The surface this binder has to cover asks for two things at once. Its middle is greasy, a run of leucine, isoleucine, methionine and phenylalanine side chains that reward close, dry packing. Around that lie acids and bases that need partners of opposite charge, and loops whose exposed backbone is looking for hydrogen bonds. A small helical protein has to satisfy all of it with a few turns of helix.

The target is 4-carboxymuconolactone decarboxylase from Sphingomonadaceae, an enzyme family known for its part in the bacterial breakdown of aromatic compounds. The binder is a 63-residue miniprotein of three helices.

Target sequence: MGEKRDQAMQLLQKMLAPEISAQLAKGPSGPKFAGDLGEMSMNNIFEPLWTNETLDPRTRSLVTVAILIALRATEELEIHFPAAIRNGATLDELEQVIYQASGYAGFPAAHSARQVAIAALERAGMLG

Starting binder sequence: SREEELLAAVKEYVRRFAFNSEEDPRETPEVAEERRATMAAILAEFGDDAVASTLFNYVLTRL

Computed backbone of the complex, before any changes:
């Protein structure tokens, strides 16, 4: 279990700026109510899923973005559009994911995703 | 409030820099220095523990 958590942190260190991953390595703090969710994310999302290369990180990001579009999870999309670029997705691929979602999740979800993507990718310096 | 200011600073840092690294060909040396200096300034203003907690909660709930 400690080895698995270390693997999750190694993944996050590759995805994230070193200043952010250093802060995340300090672990959870704050109120105890439902406080285990951050650790559960490490153990249940990052270690078992993102480290499994049956889907490479680019592909996992494209799948994740599509799910978040359908859920209308705009705060998470703000993070995951730039994460997808970091993981090797192209702008053209992300555009196609938005178009795919218009047909399967609906145009309001796709329009919201486009607005989030433009703002997030511009702020990260990834849209120019 | 001070808590709102910290969250706003953390959100802006994440928007600008979260997926940058020195291995990223898009990141110039000037941007890398700004990334390091901006975090140092946030830590100095708000304190290590508060920044770590806010980043943990903001990033891991969304990533």
């Amino acid at each position: 279990m400690g080895e698995k958590r270390d693997q999750a942190m190694q993944l996050l260190q590759k995805m994230l700026a070193p200043e952010i991953s250093a802060q995340l390595a300090k672990g959870p703090s704050g109120p105890k109510f439902a406080g285990d969710l951050g650790e559960m994310s490490m153990n249940n999302i990052f270690e078992p899923l993102w480290t499994n290369e049956t889907l490479d990180p680019r592909t996992r990001s494209l799948v994740t973005v599509a799910i978040l579009i359908a859920l209308r999870a705009t705060e998470e999309l703000e993070i995951h559009f730039p994460a997808a670029i970091r993981n090797g997705a192209t702008l053209d691929e992300l555009e196609q994911v938005i178009y795919q979602a218009s047909g399967y999740a609906g145009f309001p979800a796709a329009h919201s995703a486009r607005q989030v993507a433009i703002a997030a990718l511009e702020r990260a310096g990834m849209l120019g | 409030s001070r808590e709102e200011e910290l969250l706003a600073a953390v959100k802006e840092y994440v928007r600008r820099f979260a997926f940058n690294s020195e291995e990223d060909p898009r990141e110039t040396p000037e941007v890398a220095e700004e990334r390091r200096a901006t975090m140092a300034a946030i830590l100095a203003e708000f304190g290590d523990d508060a920044v770590a907690s806010t980043l943990f909660n903001y990033v891991l709930t969304r990533l």

Nothing here was measured: the structures, and the effect of every sequence change, are inferred from a model's prediction of the interface. Whether any of these designs binds in reality is unknown.

At the start, the binder's F19, F56, L60 and L63 cover the target's greasy centre, which includes L16, L24, F46 and I79. Around them, binder R15 pairs with target E78, R35 with E19, and R62 with E75. Each round edits the incumbent, the best design so far.

## Round 1: positions 43 and 51

The edits are L to F at position 43, on helix 2, and V to I at position 51, on helix 3. Both old side chains only graze the target's Q23.

Binding of the binder after this pair of edits is predicted to be worse than that of the incumbent, which stays. F43 still just grazes Q23, and I51 has no steady contact. Nearby, binder A52 loses its packing on target K26, and S53 loses its hydrogen bond to S29. The added bulk may disturb helix 3 without earning a contact of its own, though the pair can't be separated.

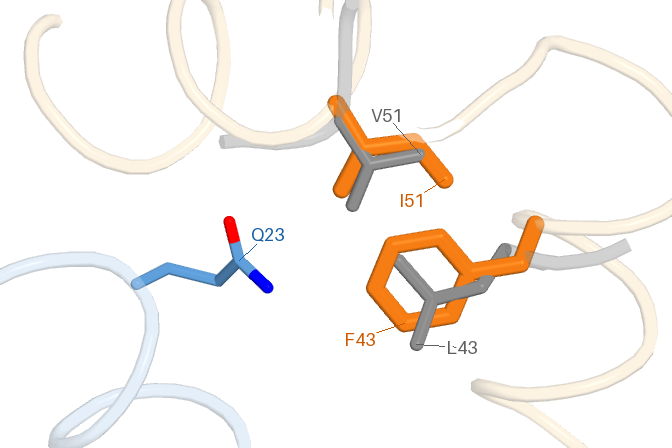
Binder edits L43F and V51I beside target Q23, with the old side chains in gray, the new ones in orange and the target in blue. These views use one predicted model apiece and draw its polar contacts as dashes; some don't hold up in repeat predictions, and the text doesn't count them.

## Round 2: position 20

The edit is N to Y at position 20, in the loop after helix 1. The asparagine lies near the target's L16, A17, P18 and A124 without settling on any of them.

The predicted binding call for N20Y against the target is no change, so the incumbent stays. The tyrosine side chain does find new contacts, a hydrogen bond to the backbone of target A124 and packing on M126. Those contacts don't explain why the prediction fails to improve; perhaps this edge of the interface counts for little.

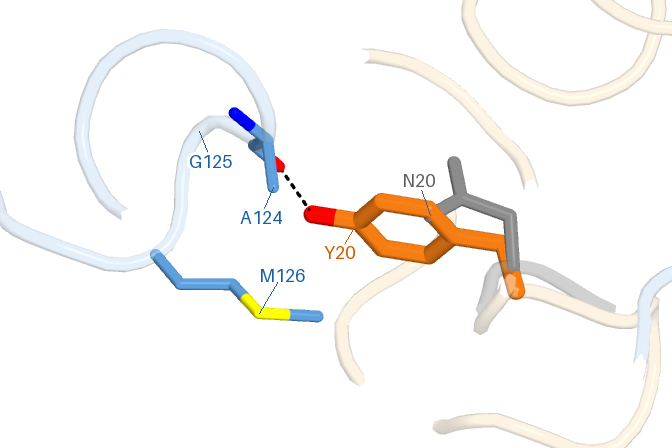
Binder edit N20Y near target residues A124, G125 and M126.

## Round 3: position 57

The edit is N to Q at position 57, on helix 3. The asparagine comes close to target S29 but makes no firm contact.

The N57Q variant shows improved predicted binding to the target and becomes the incumbent. Glutamine's side chain now hydrogen-bonds to the backbone of target S29, G35 and G38, and packs on G30 and P31. The likely reason is length: glutamine carries the same amide group as asparagine, one carbon further out. Elsewhere, new salt bridges link binder K11 to target E75, E23 to R86, and R62 to E76.

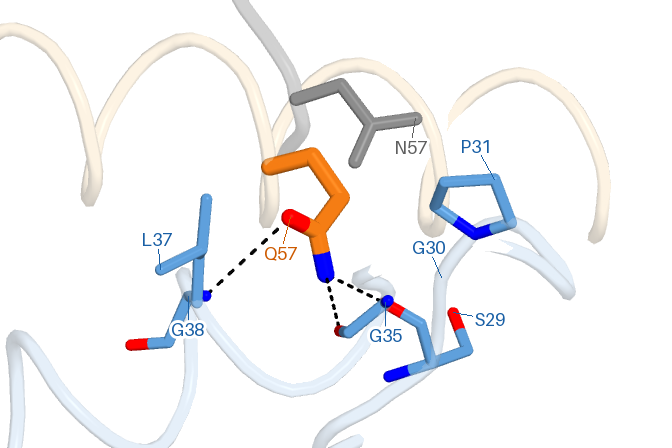
Binder edit N57Q among target residues S29, G30, P31, G35, L37 and G38.

## Round 4: positions 15 and 18

The edits are R to L at position 15 and A to I at position 18. R15 forms a salt bridge with target E78 and packs on R123, whose like charge is close by. A18 shares a backbone hydrogen bond with target A17.

The predicted effect on affinity of R15L with A18I is detrimental, and the incumbent stays. I18 gains packing on target L16, I20 and I79 and keeps its backbone bond. L15 still packs on E78 and R123, but an uncharged leucine can't pair with the acid. That lost salt bridge is a plausible cause, although the edits came together and the binder's K11 and E23 lose salt bridges too.

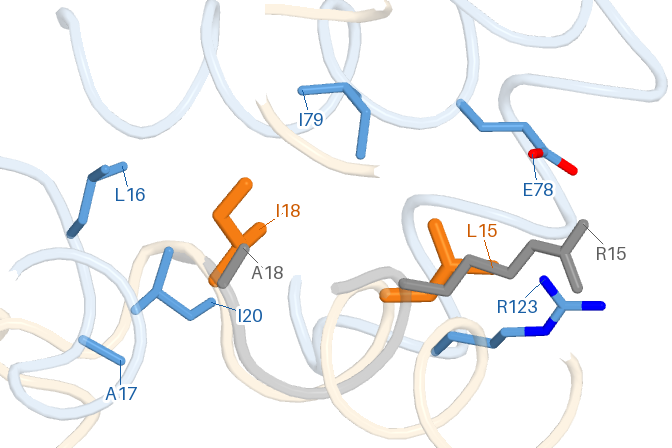
Binder edits R15L and A18I near target residues L16, A17, I20, E78, I79 and R123.

## Round 5: positions 14, 19 and 20

Three edits bring in methionine: V to M at position 14, F to M at 19 and N to M at 20. V14 packs on target I79. F19 is far busier, packed against M15, L16, I79, P82, A83 and R86. N20 makes only loose contacts.

In this triple variant, recognition of the target is predicted to be much poorer, and the incumbent stays. M14 adds packing on I20 and M20 packs on A124, but M19 no longer packs on M15 or I79. The probable weak point is position 19, where a flexible chain replaces a broad aromatic ring, though no single edit is isolated.

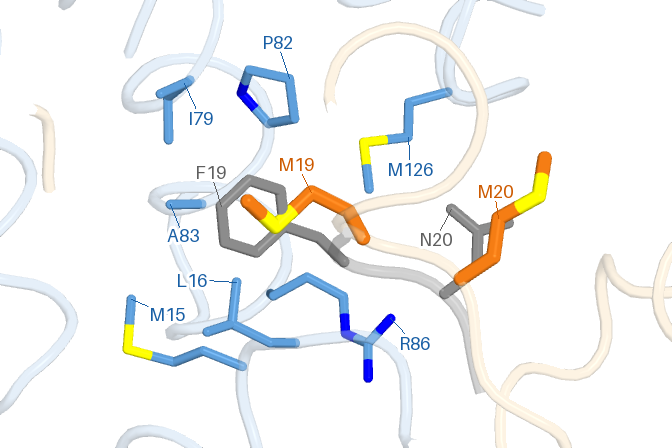
Binder edits F19M and N20M near target residues M15, L16, I79, P82, A83, R86 and M126.

## Round 6: positions 17, 20 and 53

The edits are F to W at position 17, N to R at 20 and S to D at 53. F17 brushes target A17, N20 sits loosely near A124, and S53 hydrogen-bonds to S29.

Predicted binding after these edits is on par with that of the incumbent, which stays. D53 packs on target P28, S29 and K32, and hydrogen-bonds to S29's side chain and backbone. R20 reaches the backbone of A124. Against that, binder F19 loses its packing on M15, E23 its salt bridge with R86, and Q57 its bond to the backbone of S29. Gains and losses may simply cancel.

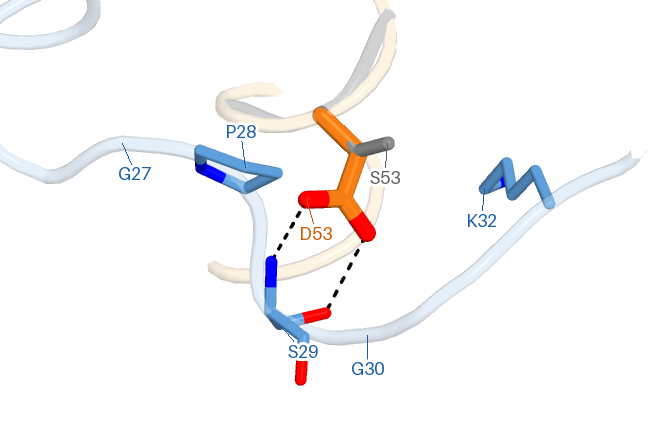
Binder edit S53D near target residues G27, P28, S29, G30 and K32.

## Round 7: positions 55 and 57

The edits are L to H at position 55 and Q to T at 57, both on helix 3. L55 packs on target Q23, while Q57 holds its bonds to the backbone of S29, G35 and G38.

The predicted binding call for L55H with Q57T is a large loss, and the incumbent stays. The model finds no trustworthy placement for this variant, so there are no new contacts to read. Threonine is shorter than glutamine and probably can't span the same gap, but histidine at 55 may share the blame.

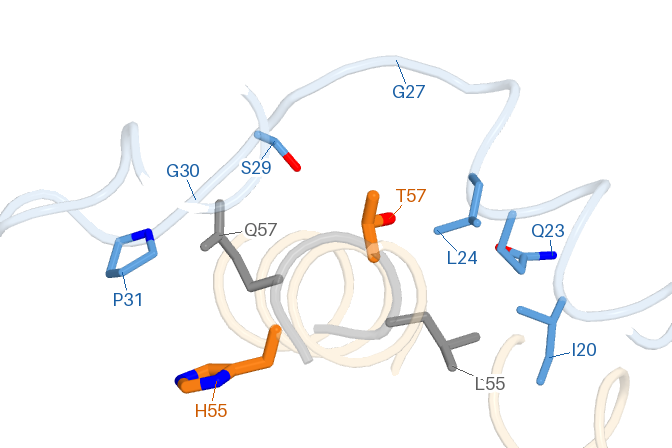
Binder edits L55H and Q57T, laid onto the earlier design's pose, near target residues I20, Q23, L24, G27, S29, G30 and P31.

## Round 8: position 60

The edit is L to I at position 60, on helix 3. L60 packs on target L24, G38, M42 and F46, and its backbone hydrogen-bonds to S41.

The L60I variant shows reduced predicted binding to the target, and the incumbent stays. I60 keeps L24, G38 and F46 but loses M42 and the backbone bond to S41. Isoleucine is as greasy as leucine, so the likely problem is shape: it branches closer to the backbone and seems to fill this spot less well.

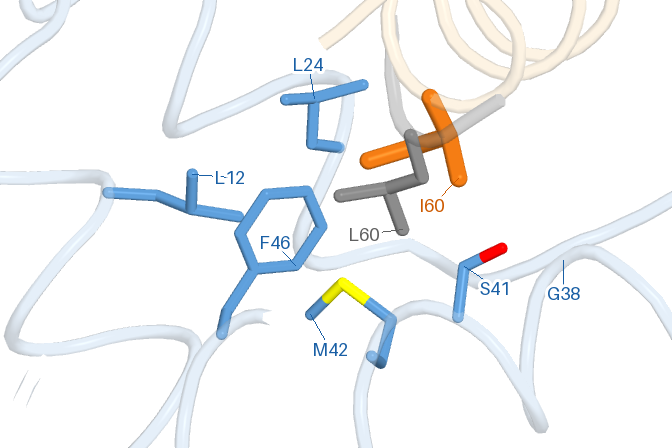
Binder edit L60I among target residues L12, L24, G38, S41, M42 and F46.

## Round 9: positions 36 and 61

The edits are R to P at position 36, on helix 2, and T to S at 61, on helix 3. R36 skims target E19, and T61 packs on L37.

The predicted effect on affinity of R36P with T61S is detrimental, and the incumbent stays. P36 still skims E19. S61 lacks threonine's methyl group and leaves L37 for a glancing touch on E76. Proline often disturbs a helix, which may matter more than either contact, but the pair isn't separated.

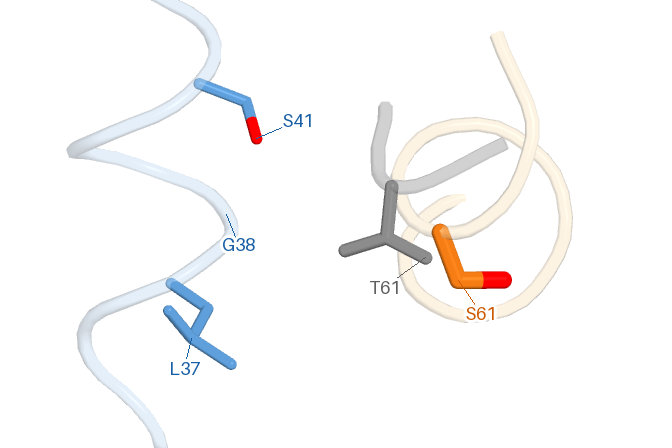
Binder edit T61S near target residues L37, G38 and S41.

## Round 10: positions 12 and 62

The edits are E to Q at position 12 and R to H at 62. E12 has no steady contact in the incumbent. R62 forms salt bridges with target E75 and E76, packs on both and on I79, and hydrogen-bonds to H80 through its backbone.

In this double variant, recognition of the target is predicted to be better, and it becomes the incumbent. H62 keeps the packing and the backbone bond but gives up both salt bridges, and Q12 still touches nothing steadily. The contacts don't explain the gain, and neither edit can claim it alone.

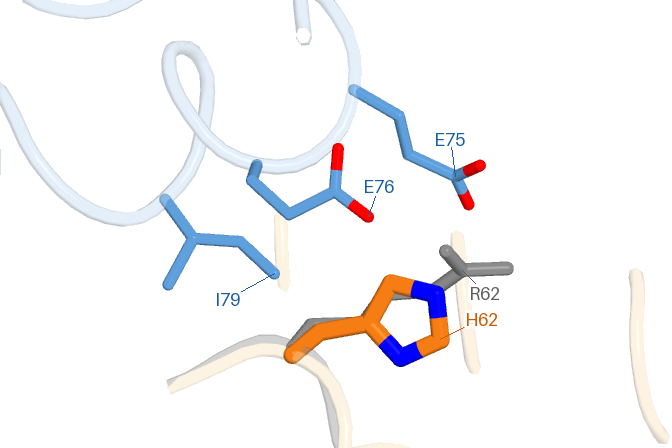
Binder edit R62H near target residues E75, E76 and I79.

## Round 11: positions 56, 58 and 63

The edits are F to L at position 56, Y to K at 58 and L to W at 63. F56 packs on target L24, G27, P28, G38 and E39. Y58 packs on I79 and hydrogen-bonds to E75. L63 packs on M15, L16, F46 and I79, with a backbone bond to H80.

Predicted binding after these edits is far worse than that of the incumbent, which stays. No reliable placement emerges. Three well-packed residues change at once, and tryptophan's bulk may be too much for leucine's place, but the culprit can't be singled out.

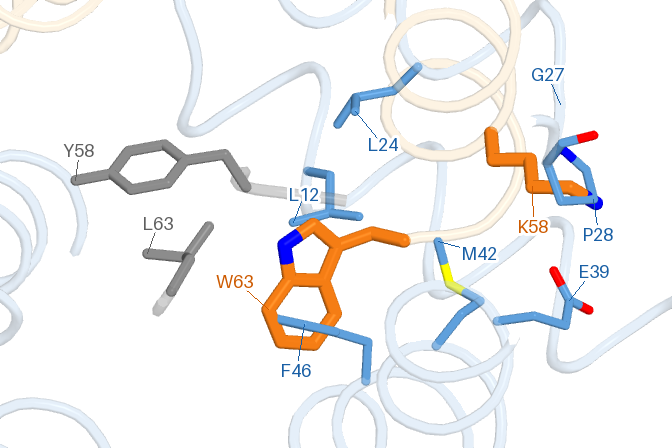
Binder edits Y58K and L63W, laid onto the earlier design's pose, near target residues L12, L24, G27, P28, E39, M42 and F46.

## Round 12: positions 17, 18 and 59

The edits are F to N at position 17, A to V at 18 and V to Y at 59. F17 brushes target A17, A18 shares a backbone hydrogen bond with that same residue, and V59 packs on L24.

The predicted binding call for this trio is a large loss, and the incumbent stays. The model again gives no dependable pose. Tyrosine is much larger than the valine it replaces against L24, which could be a strain, but the contacts can't settle it.

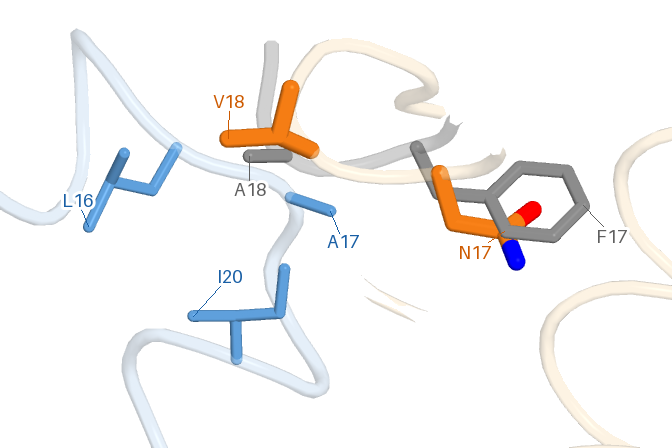
Binder edits F17N and A18V near target residues L16, A17 and I20.

## Round 13: positions 17, 19 and 24

The edits are F to Y at positions 17 and 19, and D to H at 24. F17 brushes target A17, F19 fills its greasy pocket, and D24 hovers near R86.

The triple variant shows unchanged predicted binding to the target, so the incumbent stays. Y19 keeps all of F19's packing, and its side chain adds a hydrogen bond to the backbone of I79. H24 packs on R86 and hydrogen-bonds to it. Keeping the aromatic ring at 19 probably preserves the fit, while binder V14 and L60 each lose a packing contact.

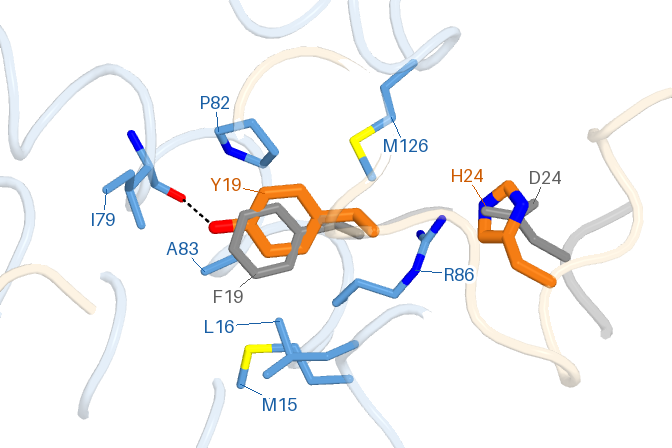
Binder edits F19Y and D24H near target residues M15, L16, I79, P82, A83, R86 and M126.

## Round 14: positions 15, 18 and 20

The edits are R to D at position 15, A to P at 18 and N to S at 20. R15 pairs with target E78, A18 holds its backbone bond to A17, and N20 makes loose contacts.

The predicted effect on affinity is strongly detrimental, and the incumbent stays. D15 now sits close to E78, acid against acid, and that repulsion is the likeliest single cause. P18 also loses the bond to A17, packing on A124 instead, and S20 touches nothing firmly.

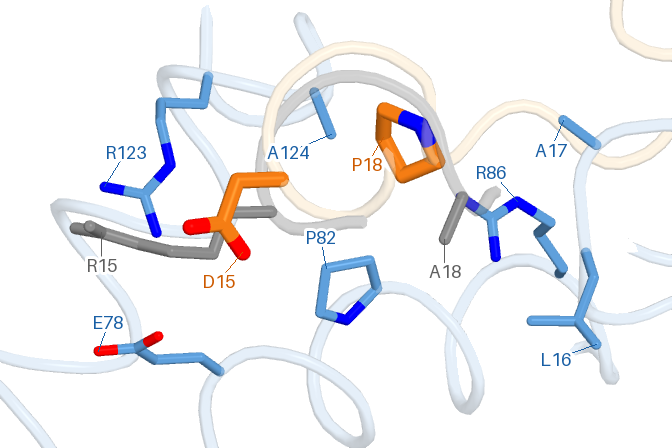
Binder edits R15D and A18P near target residues L16, A17, E78, P82, R86, R123 and A124.

## Round 15: positions 48, 60 and 63

The edits are D to M at position 48, L to M at 60 and L to N at 63. D48 grazes target Q23 and K26, while L60 and L63 are both buried against F46 and its greasy neighbours.

In this variant, recognition of the target is predicted to be much poorer, and the incumbent stays. There is no confident placement to inspect. Asparagine at 63 would put a polar group among M15, L16, F46 and I79, a likely cost, though the other edits may add to it.

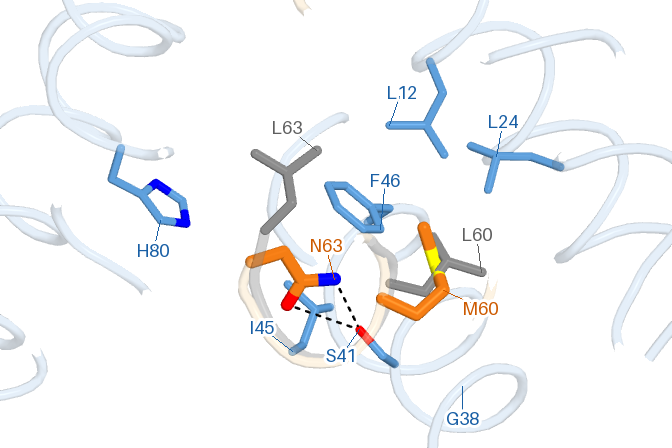
Binder edits L60M and L63N near target residues L12, L24, G38, S41, I45, F46 and H80.

## Round 16: positions 20, 44 and 55

The edits are N to R at position 20, A to E at 44 and L to F at 55. N20 is loosely placed near target A124, A44 has no steady contact, and L55 packs on Q23.

Predicted binding after these edits is better than that of the incumbent, and the variant takes its place. The R20 side chain hydrogen-bonds to the backbone of R123 and A124 and packs on A124. F55 keeps Q23 and adds I20, as a larger aromatic side chain plausibly could. E44 still touches nothing steadily. The credit belongs to the set, since no edit was tried alone here.

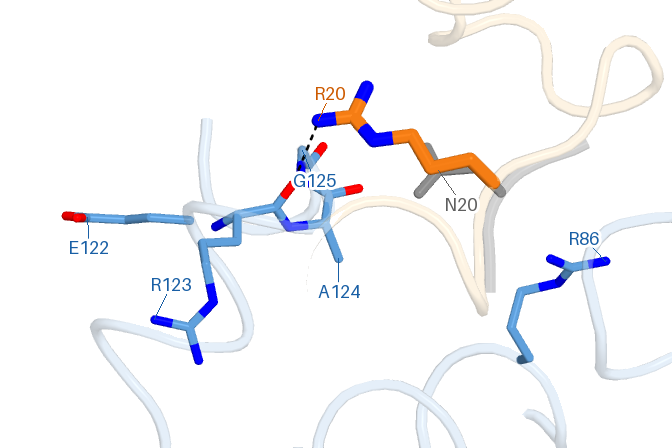
Binder edit N20R near target residues R86, E122, R123, A124 and G125.

## Round 17: positions 17, 35 and 58

The edits are F to Y at position 17, R to W at 35 and Y to D at 58. F17 brushes target A17. R35 forms a salt bridge with E19 and packs on it and P18. Y58 hydrogen-bonds to E75 and packs on I79.

The predicted binding call for this trio is a large loss, and the incumbent stays. No firm pose is available. Charge offers a likely reason: tryptophan can't pair with E19, and aspartate at 58 would face the acid E75.

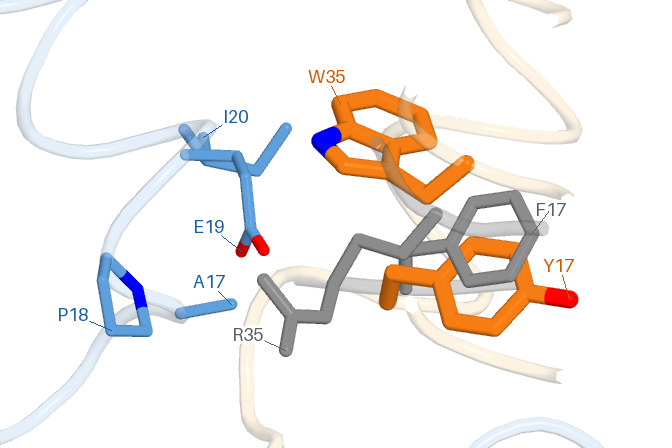
Binder edits F17Y and R35W near target residues A17, P18, E19 and I20.

## Round 18: positions 56, 60 and 63

The edits are F to I at position 56, L to R at 60 and L to E at 63. All three old side chains pack into the greasy centre, F56 and L60 against target L24 and G38, and L63 against L16, F46 and I79.

The triple variant shows greatly reduced predicted binding to the target, and the incumbent stays. The model can't place it with confidence. Two charged side chains would have to sit among greasy ones, which is probably costly.

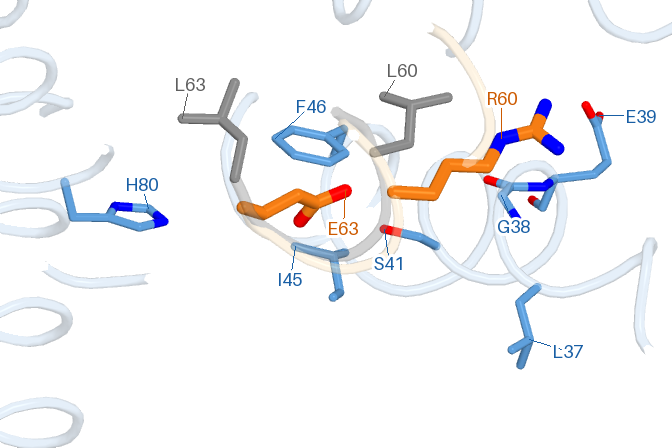
Binder edits L60R and L63E, laid onto the earlier design's pose, near target residues L37, G38, E39, S41, I45, F46 and H80.

## Round 19: position 60

The edit is again L to I at position 60, now in a binder that carries R20, E44 and F55. L60 still packs on target L24, G38, M42 and F46, with its backbone bonded to S41.

The predicted effect on affinity of L60I is strongly detrimental, and the incumbent stays. I60 packs on all four of those residues and on S41, yet the backbone hydrogen bond to S41 is gone, as it was in round 8. Isoleucine's different branching is again the likely reason.

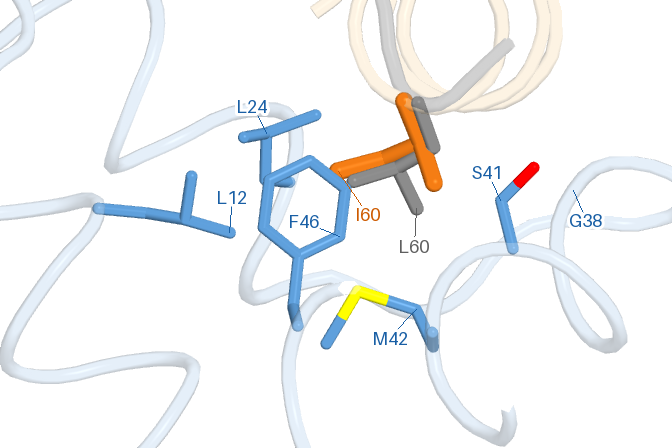
Binder edit L60I, in the later background, among target residues L12, L24, G38, S41, M42 and F46.

## The final design

The best design is the one from round 16. It differs from the start by N57Q, E12Q, R62H, N20R, A44E and L55F, and its predicted binding is far better than the starting design's.

Final binder sequence: SREEELLAAVKQYVRRFAFRSEEDPRETPEVAEERRATMAAILEEFGDDAVASTFFQYVLTHL

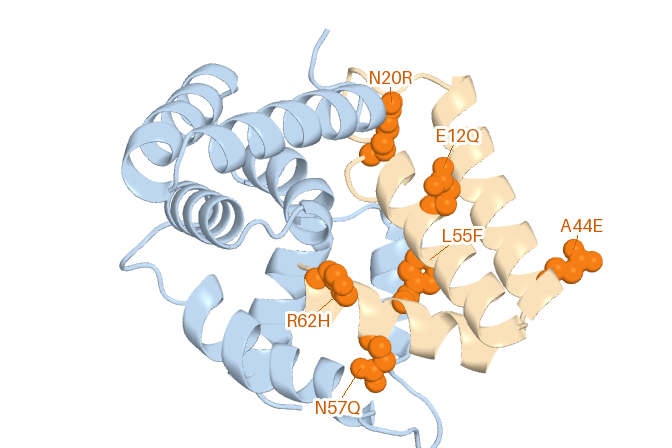
The whole final complex, with the target in pale blue, the binder in pale orange and the side chains that differ from the start as orange spheres.

## What this target wants from a binder

The predictions favor a greasy core on helix 3 and the tail after it. Position 60 wants leucine, and this is the firmest warning here: isoleucine alone lowers the prediction in two backgrounds, and methionine and arginine appear only in failing sets. Position 63 also seems to want leucine, since tryptophan, asparagine and glutamate all come with large losses, always in company. Phenylalanine looks right at 56, where leucine and isoleucine fare badly in mixed sets. Position 19 favors an aromatic ring: tyrosine is tolerated, while methionine belongs to a losing trio.

Around the core, reach and charge matter. Glutamine at 57 is the clearest gain, because it was tested alone and its side chain meets the backbone near target G35 and G38. Arginine at 15 and 35 suits the acids E78 and E19, and every set that replaces either one loses. Tyrosine at 58 serves I79 and E75 together, and neither lysine nor aspartate replaces it successfully in the sets tried. Alanine at 18 is best left alone, as isoleucine, valine and proline all appear in losing sets.

Some positions are more forgiving. Position 20 accepts tyrosine with no predicted change, and arginine there appears in one neutral set and one improved one. Phenylalanine at 55 and histidine at 62 belong to improved sets, but their separate worth is untested. Histidine at 62 is also a reminder that more salt bridges don't always mean a better prediction.

The things to avoid are charged or polar groups in the greasy centre, acids facing E75 or E78, and swaps at position 60 that look conservative on paper.